Q: The target is the cysteine-rich protein YhjQ from an unclassified Variovorax: MQDAIKACLDCHSMCLRMAMGYCLERGGRHVEQKHLRLMLNCAELCQTSANFMLSDSPLHGRVCLICAEACEACAKSCEQVGDMRECVEECQRCAKSCRTMT

The starting binder is this nanobody: QVQLQESGGGLVQAGGSLRLSCAVSGITFSTIWIYWYRQAPGKQRELVAIIDTDGDPAYADSAKGRFTISRDNTKNTVYLQMDNLKPEDTAVYYCNAKDGYESYWGQGTQVTVSS

Co-folded model of the target and the binder:
Amino acid sequence: MQDAIKACLDCHSMCLRMAMGYCLERGGRHVEQKHLRLMLNCAELCQTSANFMLSDSPLHGRVCLICAEACEACAKSCEQVGDMRECVEECQRCAKSCRTMT
Amino acid sequence: QVQLQESGGGLVQAGGSLRLSCAVSGITFSTIWIYWYRQAPGKQRELVAIIDTDGDPAYADSAKGRFTISRDNTKNTVYLQMDNLKPEDTAVYYCNAKDGYESYWGQGTQVTVSS
Repeated sequence: MQDAIKACLDCHSMCLRMAMGYCLERGGRHVEQKHLRLMLNCAELCQTSANFMLSDSPLHGRVCLICAEACEACAKSCEQVGDMRECVEECQRCAKSCRTMT
Repeated sequence: QVQLQESGGGLVQAGGSLRLSCAVSGITFSTIWIYWYRQAPGKQRELVAIIDTDGDPAYADSAKGRFTISRDNTKNTVYLQMDNLKPEDTAVYYCNAKDGYESYWGQGTQVTVSS
């Protein structure tokens, strides 16, 4: 569980920072509505998932599965847009950590 | 049309090994994640292993140290090598592909481990 918490916090930070900084500066495909939505949704779910695990919520397992789905979709979108390798890797790590925690 | 076909299941003695295969068609293989799940009678389906688009794996606790997931992008196939099998590994094993929010399932292959 500690590894999943760290993965979620790292993924939250990566997705939010990249969406609001790197993607906005690059423009073009990096600011397409679908791509930015996936990044922001992933960032929000990752922070929420970390909070549920930290508070030992009985709901944390189900929240983590939703977070994993968002991370998988976000990773795919980052791969398609290109030049987002670190974000892809962090989303992959987070999704795998969330799915194997339970 | 996306199709996943499992194979390699069967009957094996405890302590033995099996290799499962999941052949994928109808989708760009390099862009999908593959998961192995299993379901024993009367139990919920449970995750066994994951392999991402970069070929990096993750395992459920029940599989760590005994099972190895791998992919061969030239054959559009994912493998699950299962070593040191135990009777509690008896289940139908399913491969599952994820492509963003889209999810596709195979029909399953039976693995039976006798004591």

Where do the two meet?

A: On a helical face of the target. The binder's W33 lies against target E72, Q92, A95 and K96, its CDR2 loop reaches from target E79 and R85 to R99, and its CDR3 loop meets target L38, A73 and K76. Numbering is sequential along each chain and follows no antibody scheme. All structures and binding outcomes here are computed, not measured.

Q: Is the D54->K + D56->F + Y59->I mutant an improvement or a regression?

A: A large predicted regression. In the binder's CDR2, D54 forms a salt bridge with target R85 and a hydrogen bond to Q92, D56 has a backbone hydrogen bond with target K96, and Y59 only grazes target T100. Lysine at 54 may repel R85, but the mutant has no reliable pose to confirm that. The starting design remains the current lead.

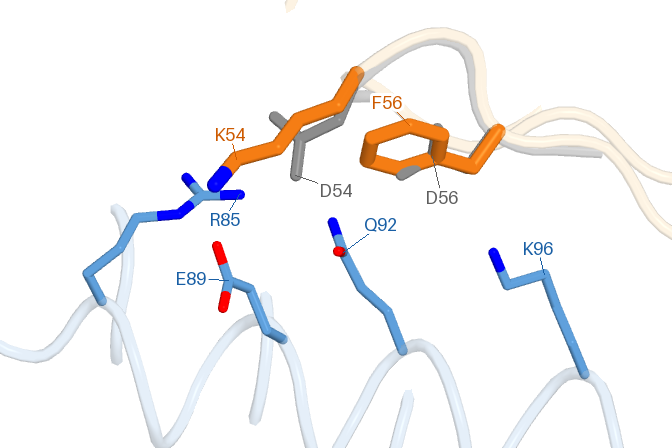
Binder D54->K + D56->F overlaid on the earlier pose near target R85, Q92 and K96, with old side chains gray, new ones orange and target residues blue. Each close-up shows one of several predicted models, with close polar atoms joined by dashes; the text follows the consensus of the predictions, so the two can differ.

Q: After W33->Y + D99->E, how well does the nanobody bind?

A: Much less well, by prediction. Binder W33 in CDR1 covers the middle of the site, and D99 in CDR3 pairs with target K76. Tyrosine offers a smaller ring and glutamate holds its charge farther out, so either could spoil the fit. The new contacts are uncertain.

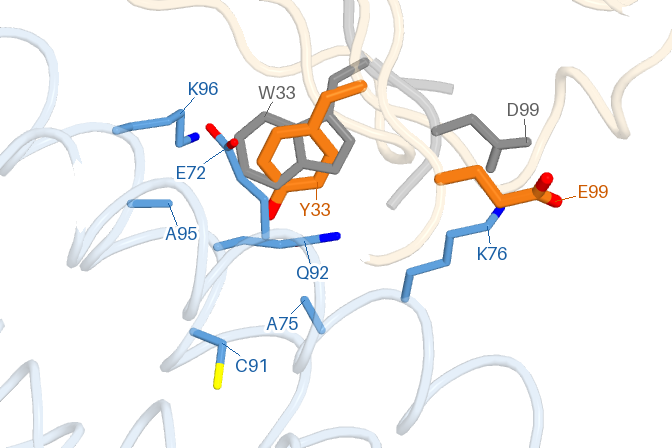
Binder W33->Y + D99->E with target E72, K76, Q92, A95 and K96.

Q: Does T53->F + K98->R leave binding intact?

A: Yes, and predicted binding improves, making this the current lead. In CDR2, binder T53 hydrogen-bonds to target E79 and Q92. Phenylalanine instead rests against target A75, K76, E79, V88 and Q92, with a backbone hydrogen bond to Q92. Even charged residues have carbon-rich stems that a ring can cover.

In CDR3, the longer arginine touches target E69 and forms a salt bridge with E72, though it stays near the like charge of target R99. Binder W33 and Y35 also gain hydrogen bonds to target Q92 and R99, respectively. Either replacement, or both, could supply the gain.

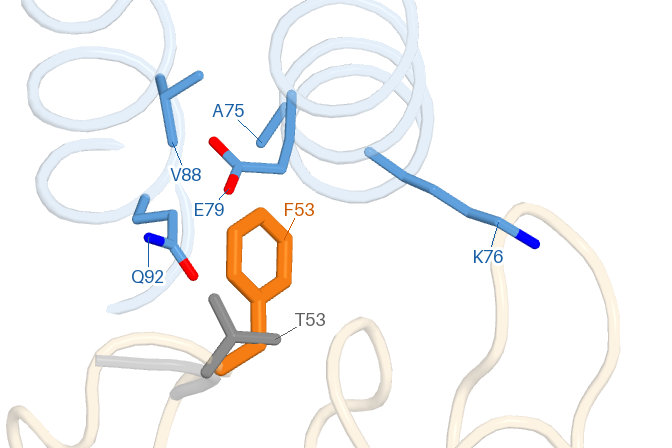
Binder T53->F with target A75, K76, E79, V88 and Q92.

Q: Does affinity survive I50->E + D99->Q + G100->A?

A: No, predicted affinity drops sharply, and no dependable pose emerges. Binder I50 in CDR2 lies against target K96 and R99, while in CDR3, D99 pairs with target K76 and G100 skims target A73 and K76. Glutamate might seem suited to positive neighbors, but position 50 may need a nonpolar group against their stems. The CDR3 replacements could also contribute.

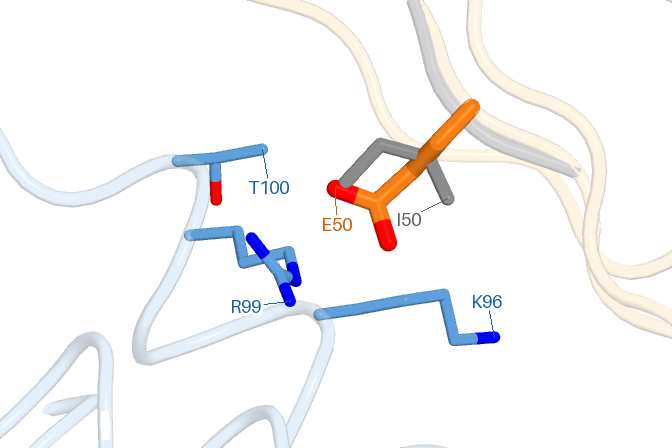
Binder I50->E overlaid on the earlier pose near target K96, R99 and T100.

Q: With W33->E + F53->N, does the binder hold the target any differently?

A: Yes, it is predicted to lose much of its hold. Both binder rings flanking target Q92 give way to smaller polar groups. That probably removes a broad contact surface, although the mutant cannot be placed reliably.

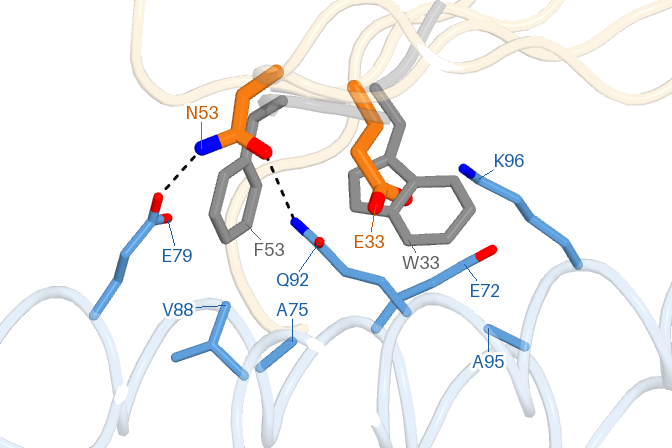
Binder W33->E + F53->N with target E72, E79, V88, Q92 and K96.

Q: Is T31->D + F53->T a step up or down from the current lead?

A: A step down in predicted binding. Threonine at binder position 53 recovers its hydrogen bonds to target E79 and Q92 but gives up the ring's packing, and binder W33 and Y35 lose their recently gained hydrogen bonds. In CDR1, T31 only brushes target K76 and E79, and aspartate finds no steady partner. The missing ring seems the likelier cause.

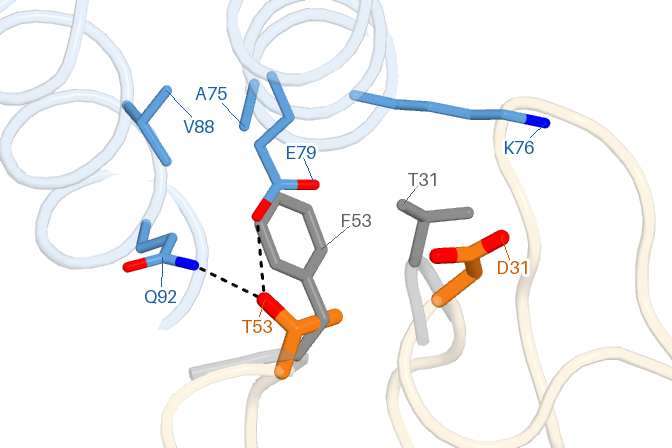
Binder T31->D + F53->T with target A75, K76, E79, V88 and Q92.

Q: How well does it bind after D52->H + R98->H?

A: Far less well, the predictions say, with no trustworthy pose. Binder D52 in CDR2 forms a salt bridge with target K96, and binder R98 forms one with target E72. Histidine is mostly uncharged at neutral pH, so it probably sustains neither.

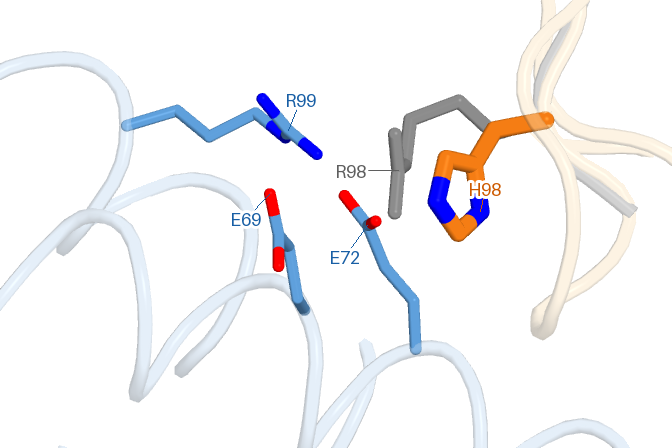
Binder R98->H with target E69, E72 and R99.

Q: Is binding preserved with F53->L + Y101->E?

A: No, predicted binding is badly impaired. Leucine at binder position 53 keeps its contacts with target Q92 but loses A75, K76, E79 and V88, suggesting that being nonpolar is not enough. In CDR3, binder Y101 rests on target L38 and A73, whereas glutamate, a poor match for that nonpolar patch, makes no lasting contact.

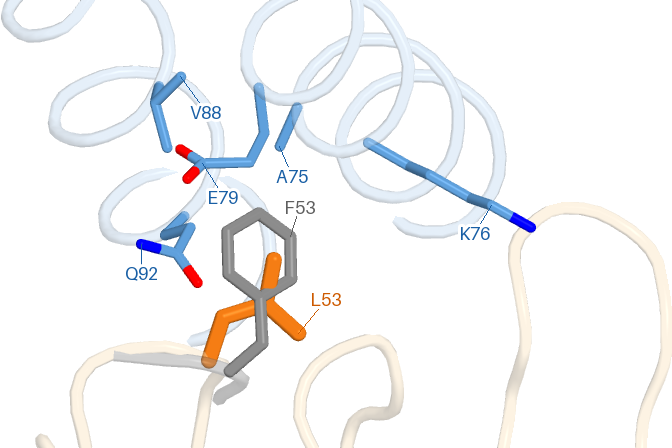
Binder F53->L with target A75, K76, E79, V88 and Q92.

Q: Does Y35->F + D99->N + Y101->F leave affinity unchanged?

A: No, predicted affinity increases, and this becomes the current lead. Binder F35 in CDR1 still lies against target R99, without tyrosine's hydrogen bonds to E72 and R99. Binder N99 trades the salt bridge with target K76 for a hydrogen bond and packing, and F101 stays on target L38 and A73. Both hydroxyls appear dispensable here, and a less polar ring may suit that patch, but no replacement can be credited alone.

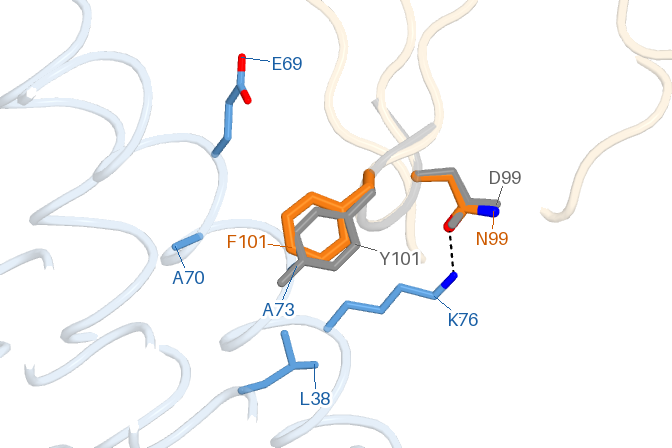
Binder D99->N + Y101->F with target L38, A73 and K76.

Q: If F53->H + P57->Y + F101->H goes in, does the grip change?

A: Yes, the modelled grip weakens greatly, leaving the pose unresolved. Binder F53 and F101 both become smaller, more polar rings, probably less suited to target V88 and L38, respectively. Binder P57 in CDR2 hardly reaches target K96, but losing proline could loosen the loop.

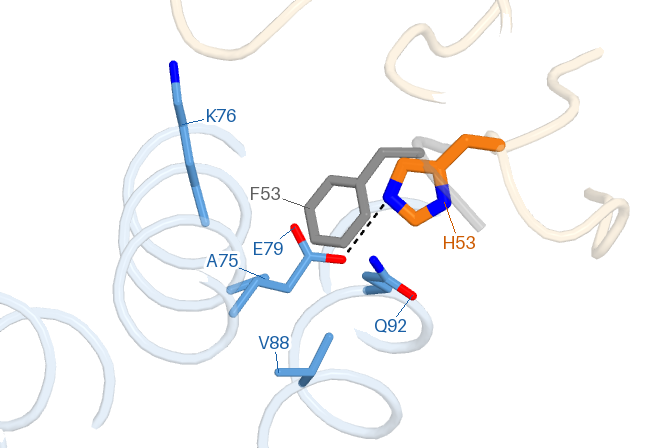
Binder F53->H with target A75, K76, E79, V88 and Q92.

Q: Is T31->E + I34->A an improvement or a regression?

A: A predicted improvement, and both CDR1 replacements join the current lead. Where binder T31 only grazes target K76, glutamate forms a salt bridge. Aspartate makes no such contact in the earlier mutant, so the extra length may matter. Binder F53 loses its backbone hydrogen bond to target Q92. Neither residue at binder position 34 has a steady target contact, so contacts cannot explain any part it plays.

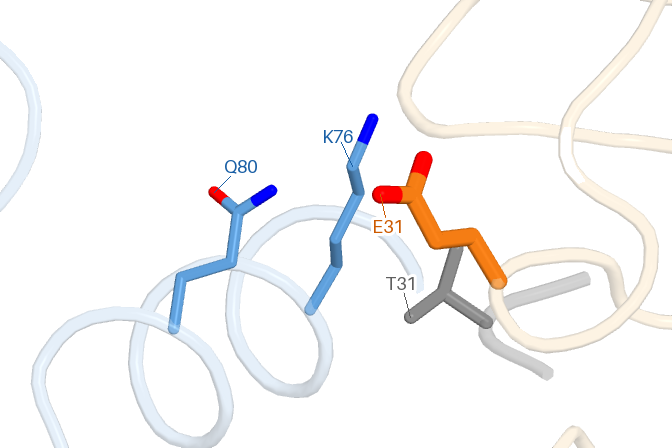
Binder T31->E with target K76 and Q80.

Q: How does binding fare after W33->Q + A58->N?

A: It is expected to be much weaker. Binder W33 and A58, the latter in CDR2, both touch target K96. Glutamine probably cannot replace tryptophan's flat face, and asparagine adds polar bulk, but without a settled pose their effects remain unclear.

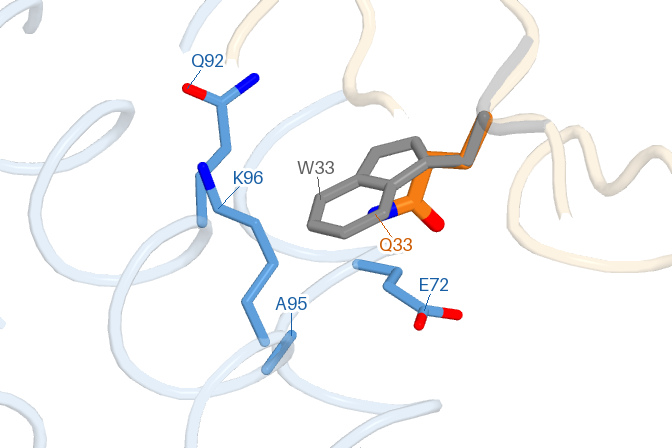
Binder W33->Q overlaid on the earlier pose near target E72, Q92, A95 and K96.

Q: Does I50->E + D52->Y leave binding intact?

A: No, computed binding suffers heavily, with no convincing pose. The binder gives up both the nonpolar I50 against target K96 and R99 and the D52 salt bridge to K96. A negative charge at 50 apparently does not make up for those losses.

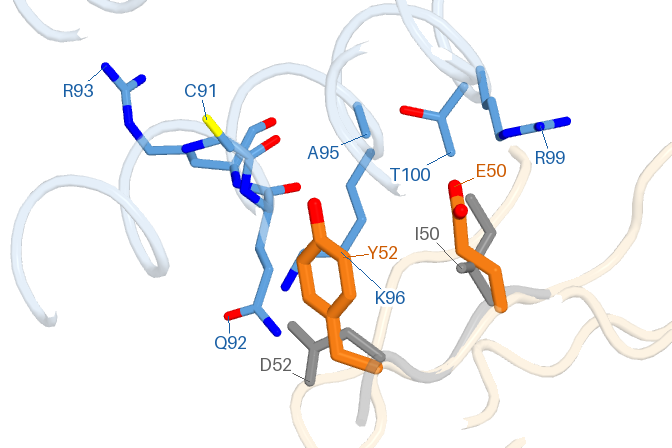
Binder I50->E + D52->Y overlaid on the earlier pose near target Q92, K96, R99 and T100.

Q: Is affinity maintained with D52->N + F53->M?

A: No, predicted affinity falls steeply. Asparagine keeps roughly the shape of binder D52 but lacks the charge that pairs with target K96. Methionine puts a flexible chain where the ring meets target A75 and V88. Either could matter, and the new contacts cannot be assigned.

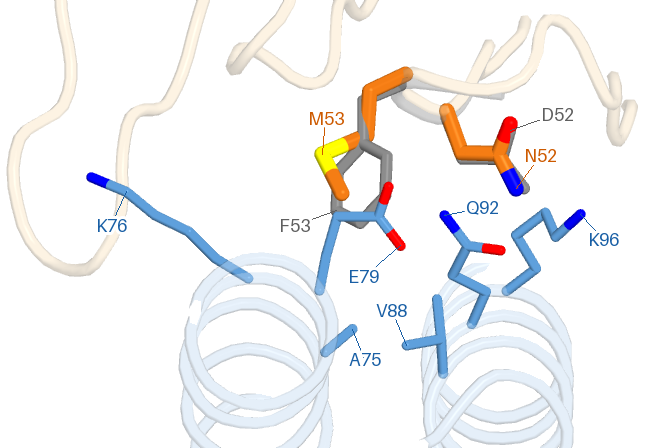
Binder D52->N + F53->M overlaid on the earlier pose near target A75, V88, Q92 and K96.

Q: Does the W33->Y + A58->R + F101->I mutant hold on any differently?

A: Yes, its predicted hold is far weaker and its placement uncertain. The binder's central ring shrinks, arginine brings positive charge beside target K96, and the ring on target L38 and A73 disappears. Both mutants containing W33->Y fare badly, though neither isolates it.

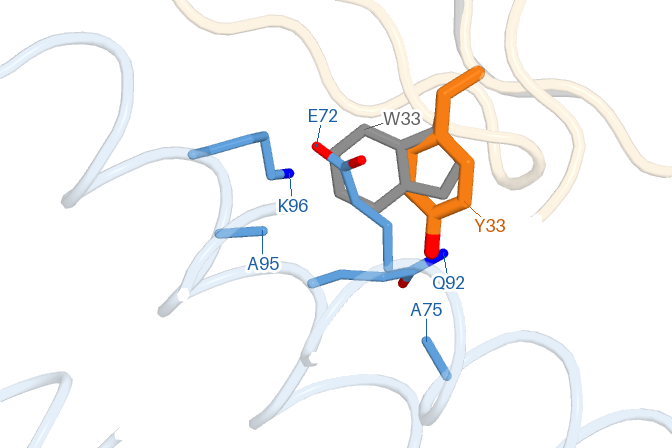
Binder W33->Y overlaid on the earlier pose near target E72, Q92, A95 and K96.

Q: Is F35->Y + F53->T + F101->Y better or worse than the current lead?

A: Worse in predicted binding. Binder Y35 regains a hydrogen bond to target E72, T53 bonds to target E79 and Q92, and Y101 stays on target L38 and A73. However, the F53 packing goes, binder E31 loses its salt bridge to target K76, and binder D54 sits near the like charge of target E79. The added hydrogen bonds apparently do not compensate.

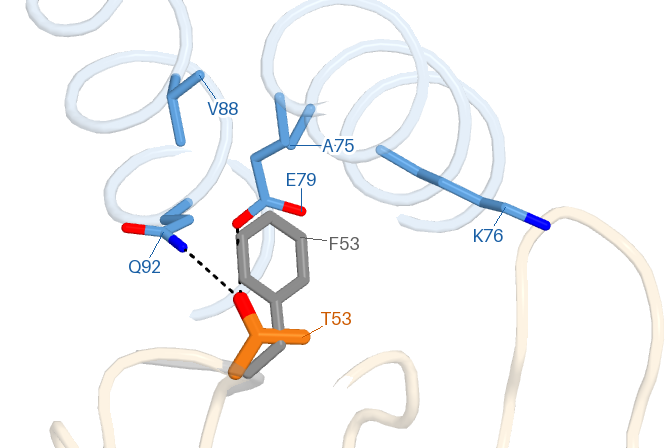
Binder F53->T with target A75, K76, E79, V88 and Q92.

Q: After A58->Y + F101->L, how well does it bind?

A: Much less well, according to the prediction. Binder L101 keeps target A73 but loses L38. Meanwhile, binder Y58 touches target T100 as well as K96, and binder R98 gains a salt bridge to target E69. Losing L38 or crowding position 58 may outweigh those gains, but the contacts do not readily explain so large a drop.

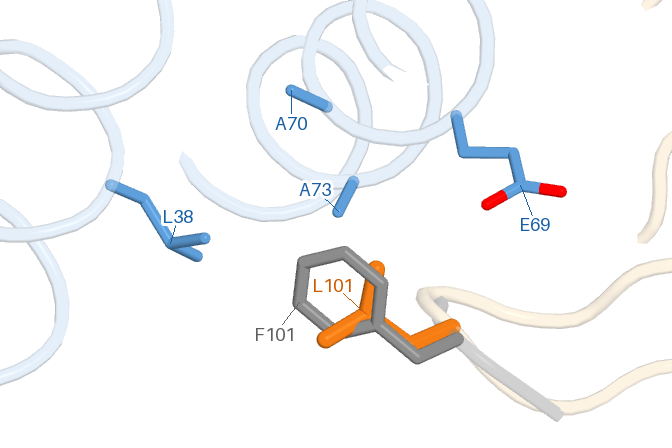
Binder F101->L with target L38, E69, A70 and A73.

Q: Which design comes out best overall?

A: The one carrying T31->E + I34->A + Y35->F + T53->F + K98->R + D99->N + Y101->F. It has a confidently modelled interface and is predicted to bind far better than the start. Its sequence is: QVQLQESGGGLVQAGGSLRLSCAVSGITFSEIWAFWYRQAPGKQRELVAIIDFDGDPAYADSAKGRFTISRDNTKNTVYLQMDNLKPEDTAVYYCNARNGFESYWGQGTQVTVSS

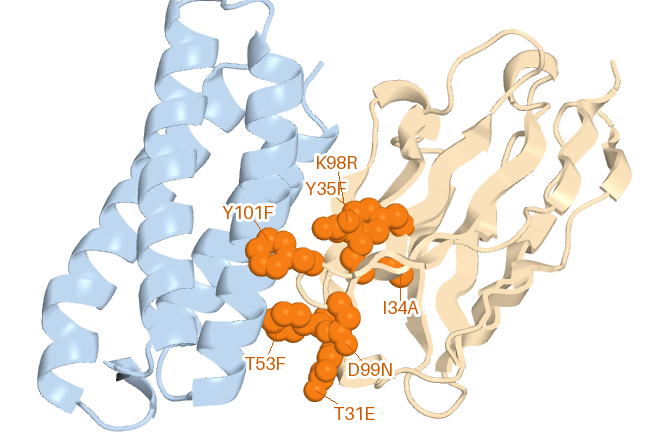
The whole final complex, with the target pale blue, the binder pale orange and side chains that differ from the start as orange spheres.

Q: What does this target want from a binder?

A: The predictions favor broad aromatic side chains against its helices: binder W33 over target E72, Q92, A95 and K96, binder F53 on the patch around target A75 and V88, and binder F101 on target L38 and A73. The binder's nonpolar F35, L47, I50 and small A58 cover the stretch formed by target K96, R99 and T100.

Around these, they favor complementary charges with enough reach, pairing binder E31 with target K76, D52 with target K96, D54 with target R85 and R98 with target E72. At binder position 99, a neutral asparagine bonding to target K76 appears sufficient.

They disfavor mutants that shrink the rings or make them polar, put a charge at binder position 50, add bulk at 58, or remove the charge pairs at 52, 54 and 98. Extra hydrogen bonds do not seem to repay lost aromatic packing. Because every mutant combines replacements, each of these single-position preferences remains an inference.